# Side-chain variants of a nanobody against a SpoIIAA-like protein

The starting design was a nanobody (VHH) modelled against a SpoIIAA-like protein from Geobacteraceae, where it lay across two helices and the loops that follow them.

Target sequence: MAVVTIQIQNDIMIVNVVGRLSFDEITDTIKHRYDMVTCHVLWDFSRGNVGDITTEQFKQILALAKEYRPFCEGAKTAYVSTIDSNFGMTRMFSTMAEIAGLPYPYKAFRSFDEAVDWLRE

Starting design: EVKLVESGGGLVQPGGSLRLSCAASGGNFRGMIMGWYRQTPGKQRDLVADIRRDGSTNYGDSVKGRFTISRDNTKNTVYLQMNSLKPEDTAVYYCARLVRLGDSRYDLKPIYWGQGTQVTVSS

Predicted complex (target, then binder):
């Protein structure tokens, strides 16, 4: 179980995660908090991680993101992880790219500042 | 970029009806909160109605019971049905995409606007 908080920084919705984020918490965030998205999304796992997510669960997450994620021209999604949970983040990131054909790029970072810089490019 | 194009404005007599449409393009319409605002010369744009992703609605006090906002996600279109029109409803009506700023369902901010459509209620 995780604590999920939302910050808006100009055109970036920052999802702060503390603790172990479950499938249900991911889907809840997409369904109920993505109405705060103006353009970019940043998932910050610096103080958290993603729990075990099955292939079927990843497909469901991607379908929800496709349905609920508003975007702007040039919209991007960034992930920040400072620990080995980066493997899980990379797998989720890759799966989203390959399966969903989402119209915006996404990228994983170990640094919050680098992620923000990339979103603003 | 989201583009919003309003239509359906015009001249109508008091007590009449009018239906405004707003076609949205350039984004994921189903994921958006949509709204209608109106503006008279020299005043700020006032909320008329908004509609959330789940279909729930909110109305300004002066239009409650007379106006109905709706959406058709298959046509990427939001509508405003205006009944029992009064001279004080005369304004430029704007379609807007809104975002929620916090935990309150009422803390909404328009971030994209259409160009507006004139509604004139006059005998």
């Amino acid at each position: 179980m995780a604590v999920v908080t939302i910050q808006i920084q100009n055109d970036i919705m920052i999802v702060n995660v503390v603790g172990r984020l479950s499938f249900d918490e991911i889907t809840d965030t997409i369904k109920h908090r993505y109405d705060m998205v103006t353009c970019h999304v940043l998932w910050d796992f610096s103080r958290g991680n993603v729990g075990d997510i099955t292939t079927e669960q990843f497909k469901q997450i991607l379908a929800l993101a496709k349905e609920y994620r508003p975007f702007c021209e040039g919209a991007k999604t960034a992930y920040v992880s400072t620990i080995d949970s980066n493997f899980g983040m990379t797998r989720m990131f890759s799966t989203m790219a390959e399966i969903a054909g989402l119209p915006y790029p996404y990228k994983a970072f170990r640094s919050f500042d680098e992620a923000v810089d990339w979103l603003r490019e | 970029e989201v583009k919003l194009v309003e239509s359906g404005g015009g001249l109508v007599q008091p007590g009449g009806s009018l239906r405004l449409s707003c076609a949205a393009s350039g984004g994921n319409f189903r994921g958006m909160i949509m709204g209608w605002y109106r503006q008279t010369p020299g005043k700020q744009r006032d909320l008329v109605a908004d509609i959330r992703r789940d279909g729930s609605t909110n109305y300004g006090d002066s239009v409650k019971g007379r106006f109905t906002i709706s959406r058709d996600n298959t046509k990427n279109t939001v509508y405003l049905q205006m009944n029992s029109l009064k001279p004080e409803d005369t304004a430029v009506y704007y379609c807007a995409r809104l975002v929620r700023l916090g935990d309150s369902r009422y803390d909404l901010k328009p971030i994209y606007w259409g160009q507006g459509t004139q509604v004139t209620v006059s005998s």

Residues are numbered sequentially along each chain, without an antibody scheme. The binder's CDR1 met the target stretch from K66 to F71 through N28 and R30, while CDR3 met the stretch from H32 to T38 through R97, V99, R100 and I111. Binder R53, in CDR2, reached both patches. All structures and binding changes were computed by prediction, not measured in the laboratory. Each trial modified the working design, meaning the best so far, and was compared with it.

(1) R30I/R100Y replaced two binder arginines. R30 had formed a salt bridge with target E67. R100 had formed one with target D35, lain against D35 and M36, and hydrogen-bonded to the backbone of H32 and D35. The variant greatly underperformed in silico and could not be placed reliably. Losing positive charge opposite two acidic residues was a plausible cause.

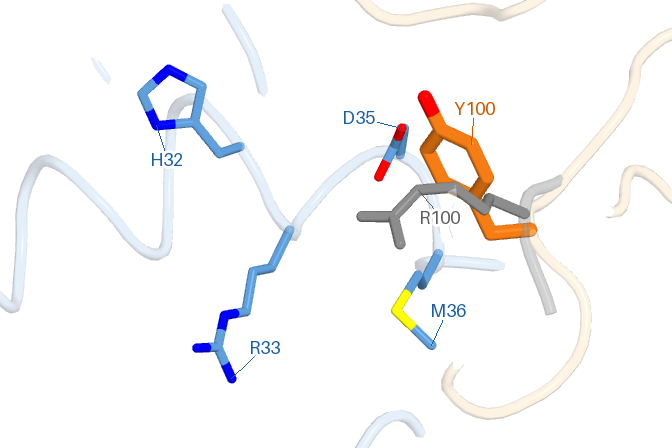
R100Y overlaid on the earlier pose near target H32, D35 and M36, with the old side chain gray, the new one orange and target residues blue. Each close-up shows one of several predicted models, with close polar atoms joined by dashes; the text counts only contacts that most of the models share.

(2) N28I/V99F altered CDR1 and CDR3 together. N28 had hydrogen-bonded to the backbone of target K66, E67 and R69, and V99 had rested on target T38. The pair was predicted to destabilize the complex severely, and no dependable pose emerged. An isoleucine side chain cannot form hydrogen bonds, and phenylalanine may have crowded T38.

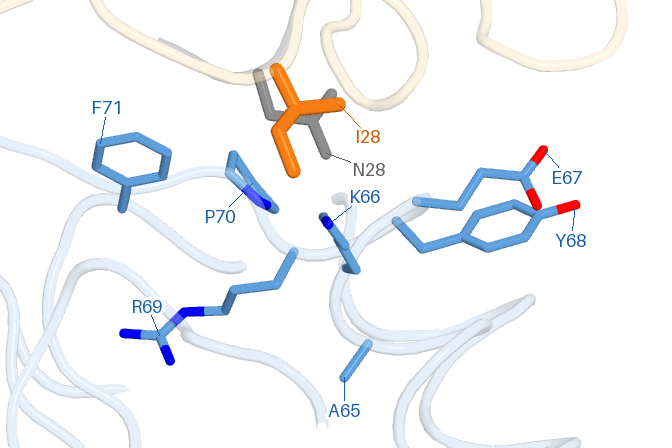
N28I overlaid on the earlier pose, beside target A65 to F71.

(3) N28D/R100K made conservative substitutions at the asparagine bonded to the target backbone and the arginine paired with target D35. It was far inferior by the score, with its placement unresolved. Close resemblance was apparently insufficient at one or both sites: aspartate lacks the amide that donates hydrogen bonds, and lysine keeps arginine's charge without its broad, flat array of donors.

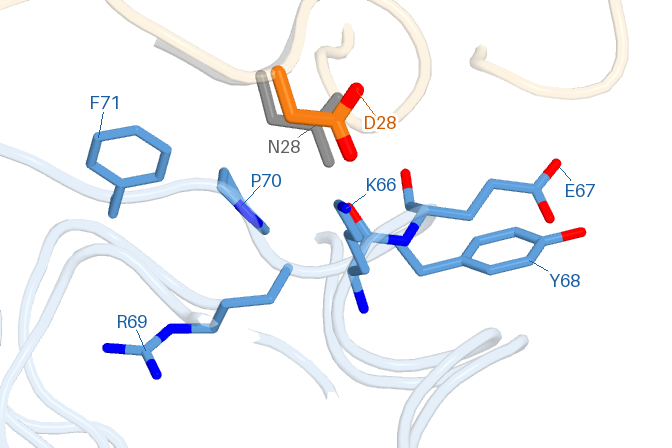
N28D superimposed on the earlier pose, with target K66 to F71.

(4) N28I/R100Q put a hydrophobic residue where N28 had bonded to the target backbone, and a neutral amide where R100 had engaged target D35. This was expected to reduce affinity sharply. New contacts could not be assigned, but the loss of those hydrogen bonds, the salt bridge or both probably mattered.

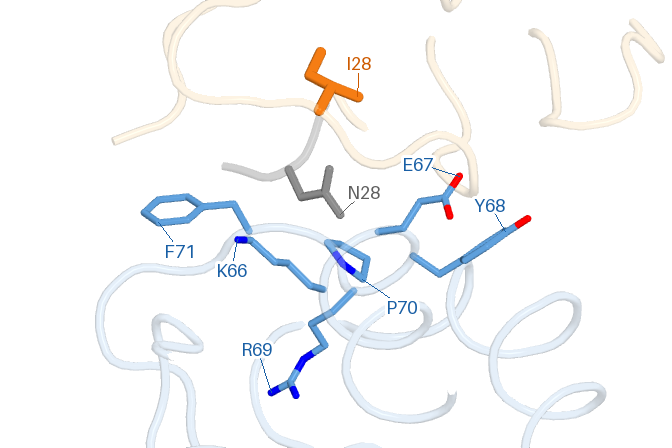
N28I beside target residues K66 to F71.

(5) M32Y introduced an aromatic ring at a CDR1 position that had made no consistent target contact. The variant underperformed in silico, though less severely than the preceding ones. It had no reliable pose, and the contacts did not explain the result.

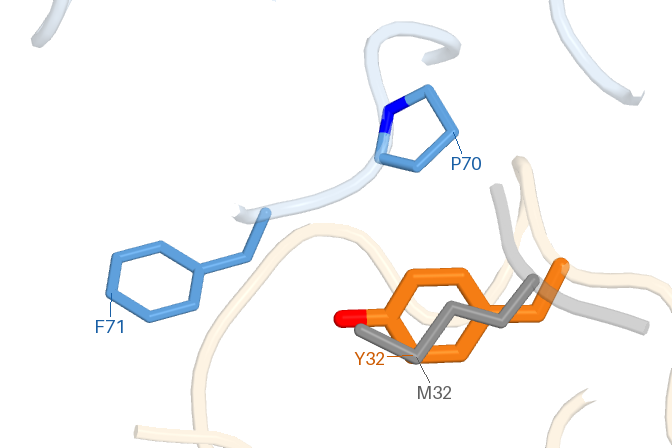
M32Y near target P70 and F71.

(6) N28T/R100Q kept both residues polar, at the backbone contact around target E67 and the salt bridge to target D35. The changes were expected to hurt considerably and left the binding mode uncertain. Threonine may have been too short to stand in for asparagine, and glutamine offered no charge. The starting design remained the working design.

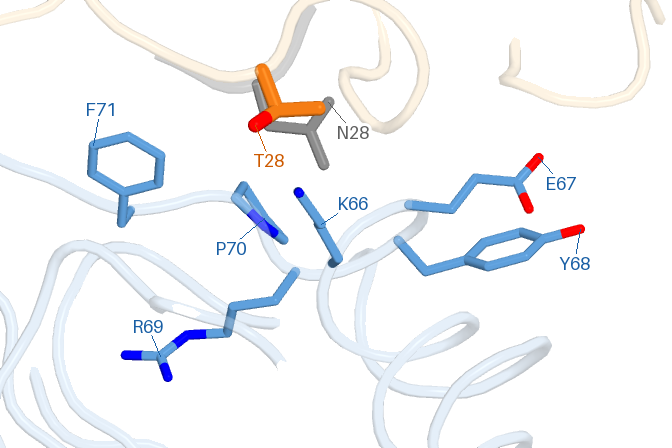
N28T laid onto the earlier pose, alongside target K66 to F71.

(7) G31V/G102S gave side chains to two binder glycines. G31, in CDR1, had only grazed target E67, Y68 and P70, and G102, in CDR3, had brushed target M36. The pair was predicted to stabilize the complex and became the working design. V31 now nestled against Y68 and P70, while S102 stayed in marginal contact with M36. Elsewhere, binder D103 gained a salt bridge to target R33, and framework E1 no longer sat near the like charge of target E73, although binder N28 lost its bond to K66 and its packing against F71. Valine covering two rings was an attractive explanation, but neither change was tested alone.

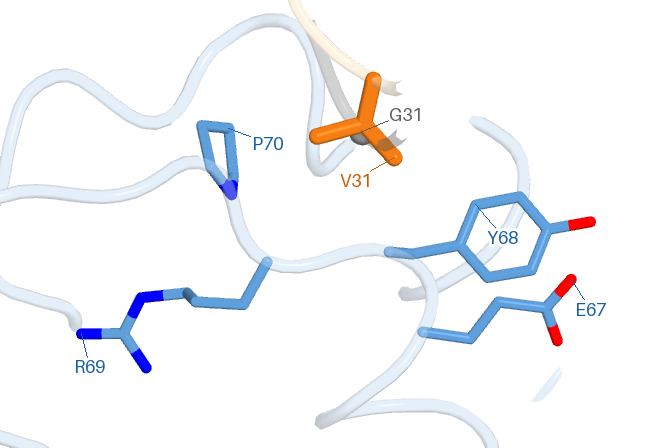
G31V with target E67, Y68, R69 and P70.

(8) N28V/I33T changed two CDR1 residues. In the working design, N28 bonded to the backbone of target R69, and I33 lightly touched target D35. The variant was far inferior by the score and lacked a trustworthy pose. Valine's inability to replace the hydrogen bond was a likely factor, although I33T may also have contributed.

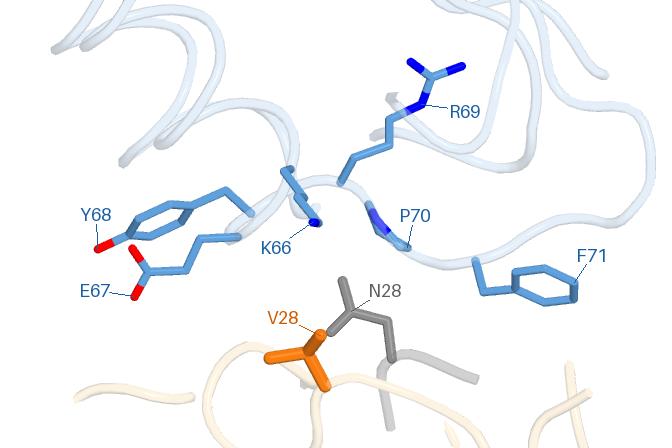
N28V next to target K66 to F71.

(9) R53H/R100L replaced the CDR2 arginine, which by now paired with target E67 and leaned on Y68, and the CDR3 arginine at target D35 and M36. A large reduction in affinity was expected. No clear arrangement was obtained, but leucine and a mostly neutral histidine were unlikely to sustain either salt bridge.

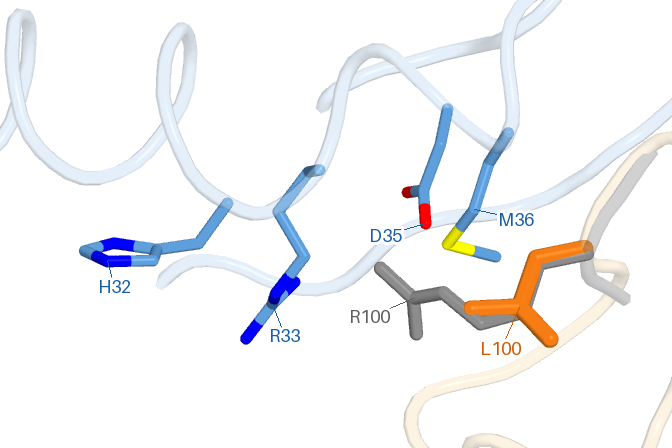
R100L overlaid on the earlier pose, with target H32, R33, D35 and M36.

(10) R53P changed only the binder arginine that contacted target E67 and Y68. It was predicted to destabilize the complex strongly, and the nanobody's position became uncertain. This singled out position 53 as sensitive, although proline both removes the charge and restricts the backbone, so either lost contacts or a distorted CDR2 could have been responsible.

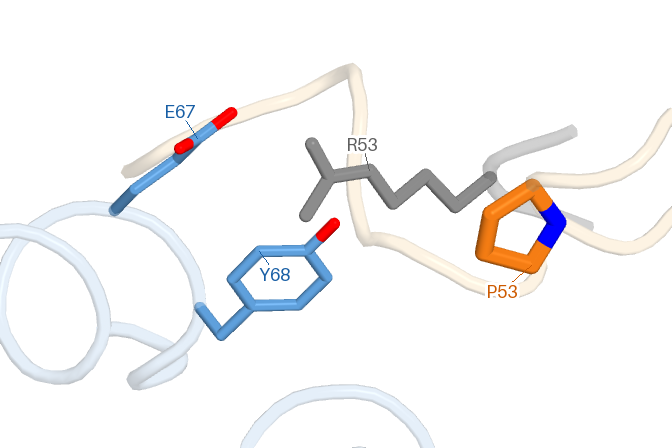
R53P beside target E67 and Y68.

(11) D103P replaced the CDR3 aspartate that had formed a salt bridge with target R33. The variant underperformed in silico by a wide margin and gave no interpretable contacts. The charge pair may have been important, or proline may have bent the loop that also carries binder R100.

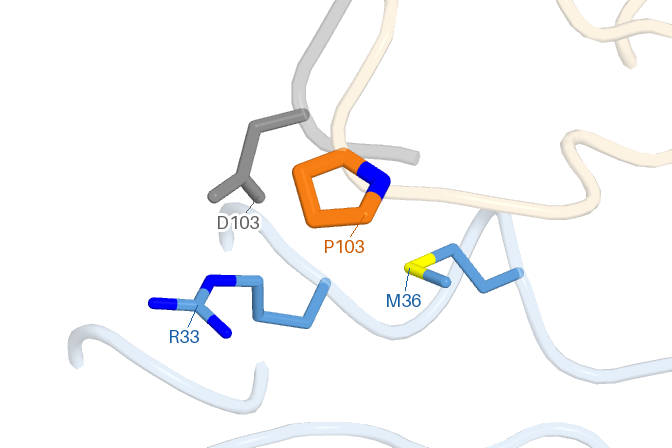
D103P near target R33 and M36.

(12) G26K/M32Y changed two CDR1 residues that each made glancing contact with target F71. The pair outperformed the working design in silico and was carried forward. K26 now lay against F71, and Y32 against target P70. Lysine's long aliphatic stem suits a phenyl ring, and aromatic rings often pack well on proline. Since M32Y alone had underperformed in trial 5, the tyrosine may have needed K26 or the changes from trial 7, or K26 may have supplied the gain itself.

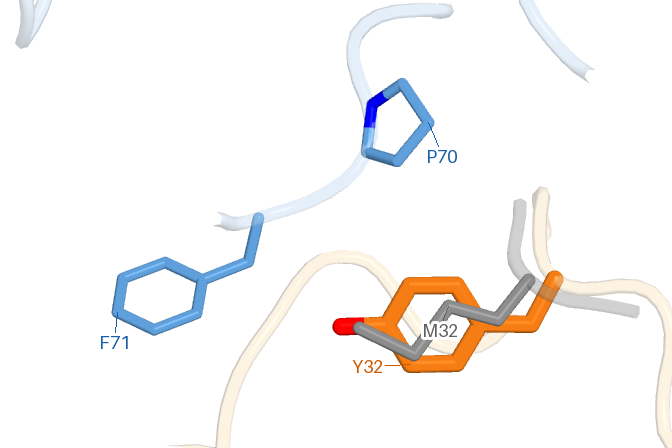
M32Y alongside target P70 and F71.

(13) N28T/R100Q was repeated on this working design, in which N28 bonded to the backbone of target E67 and R100 still engaged target H32, D35 and M36. It was again expected to hurt greatly, with no settled pose. The added CDR1 packing apparently could not make up for disturbing these polar contacts.

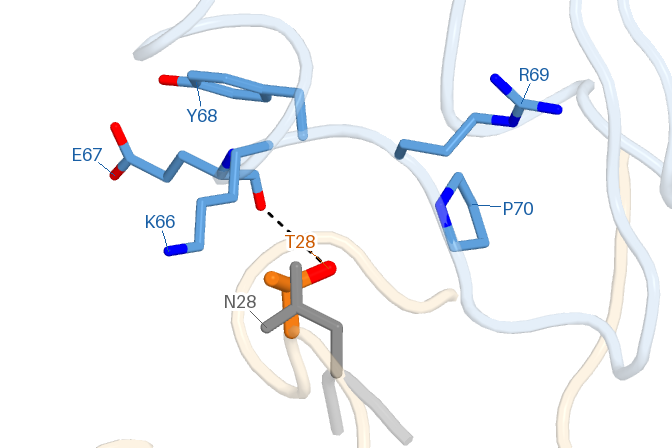
N28T with target residues K66 to P70.

(14) V99T exchanged a methyl group for a hydroxyl on the CDR3 valine that rested against target M36 and T38. It was expected to enhance affinity and entered the working design. T99 kept the T38 contact and added a hydrogen bond to the backbone of target D35. Binder K26 also gained a salt bridge to target E73, while binder R97 lost its bond to the backbone of target V37. Threonine probably suited the site because it preserved valine's branched shape while satisfying a nearby backbone group.

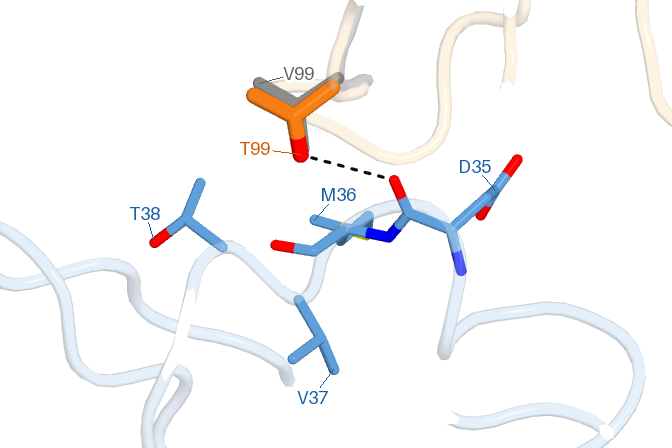
V99T beside target D35, M36, V37 and T38.

(15) N28D/R30I altered the CDR1 asparagine, then bonded to the backbone of target E67, R69 and F71, and the arginine paired with E67. The variant was far inferior by the score and was not kept. Neither new residue held a consistent target contact, and the salt bridge from binder K26 to target E73 disappeared. A more negative loop was probably ill suited to backbone carbonyls and two glutamates.

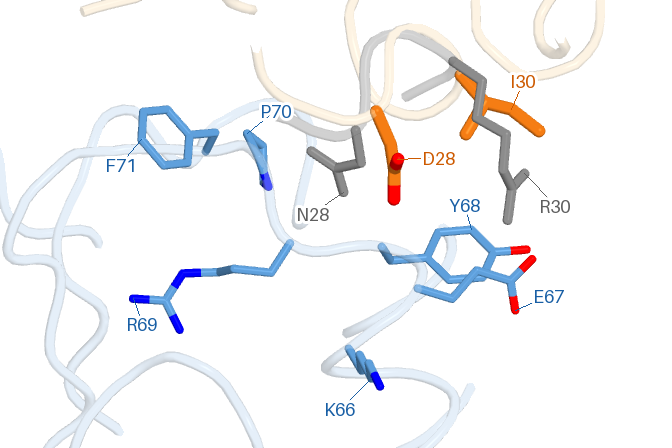
N28D/R30I opposite target K66 to F71.

The best design overall came from trial 14 and carried G26K/G31V/M32Y/V99T/G102S. It was far superior to the start by the score, although its interface was predicted with only moderate confidence.

Final design: EVKLVESGGGLVQPGGSLRLSCAASKGNFRVYIMGWYRQTPGKQRDLVADIRRDGSTNYGDSVKGRFTISRDNTKNTVYLQMNSLKPEDTAVYYCARLTRLSDSRYDLKPIYWGQGTQVTVSS

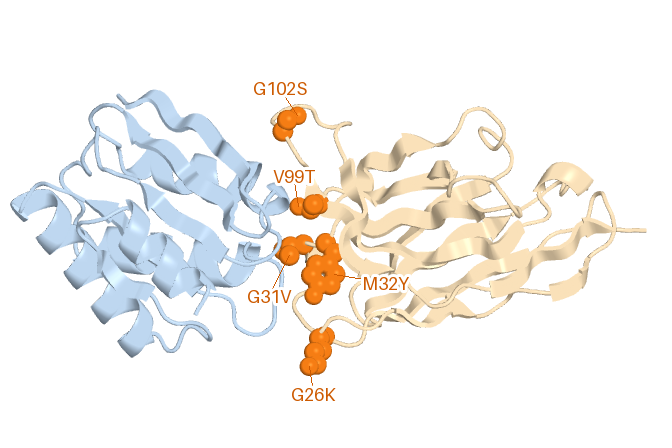
The final complex, with the target pale blue, the binder pale orange and side chains that differ from the start as orange spheres.

For this target, the predictions favored charge pairs and hydrogen bonds to the backbone, supported by packing around the target's Y68, P70 and F71. On that patch, the preferred binder had N28 bonding to the backbone, R30 and R53 pairing with target E67, and K26 reaching target F71 and E73. A small hydrophobic residue at binder position 31 and a tyrosine at 32 covered P70 and its surroundings, though each was favored only as part of a pair. On the other patch, the predictions favored R100 against target D35, D103 against target R33, and a small hydroxyl-bearing residue at binder position 99, which shared target T38 with I111.

The predictions disfavored proline at binder positions 53 and 103, and stripping arginines from opposite target E67 and D35. Every variant that replaced N28 or R100, even conservatively, fared far worse in silico. Neither was changed alone, so their separate contributions remained uncertain, but the predictions favored keeping both.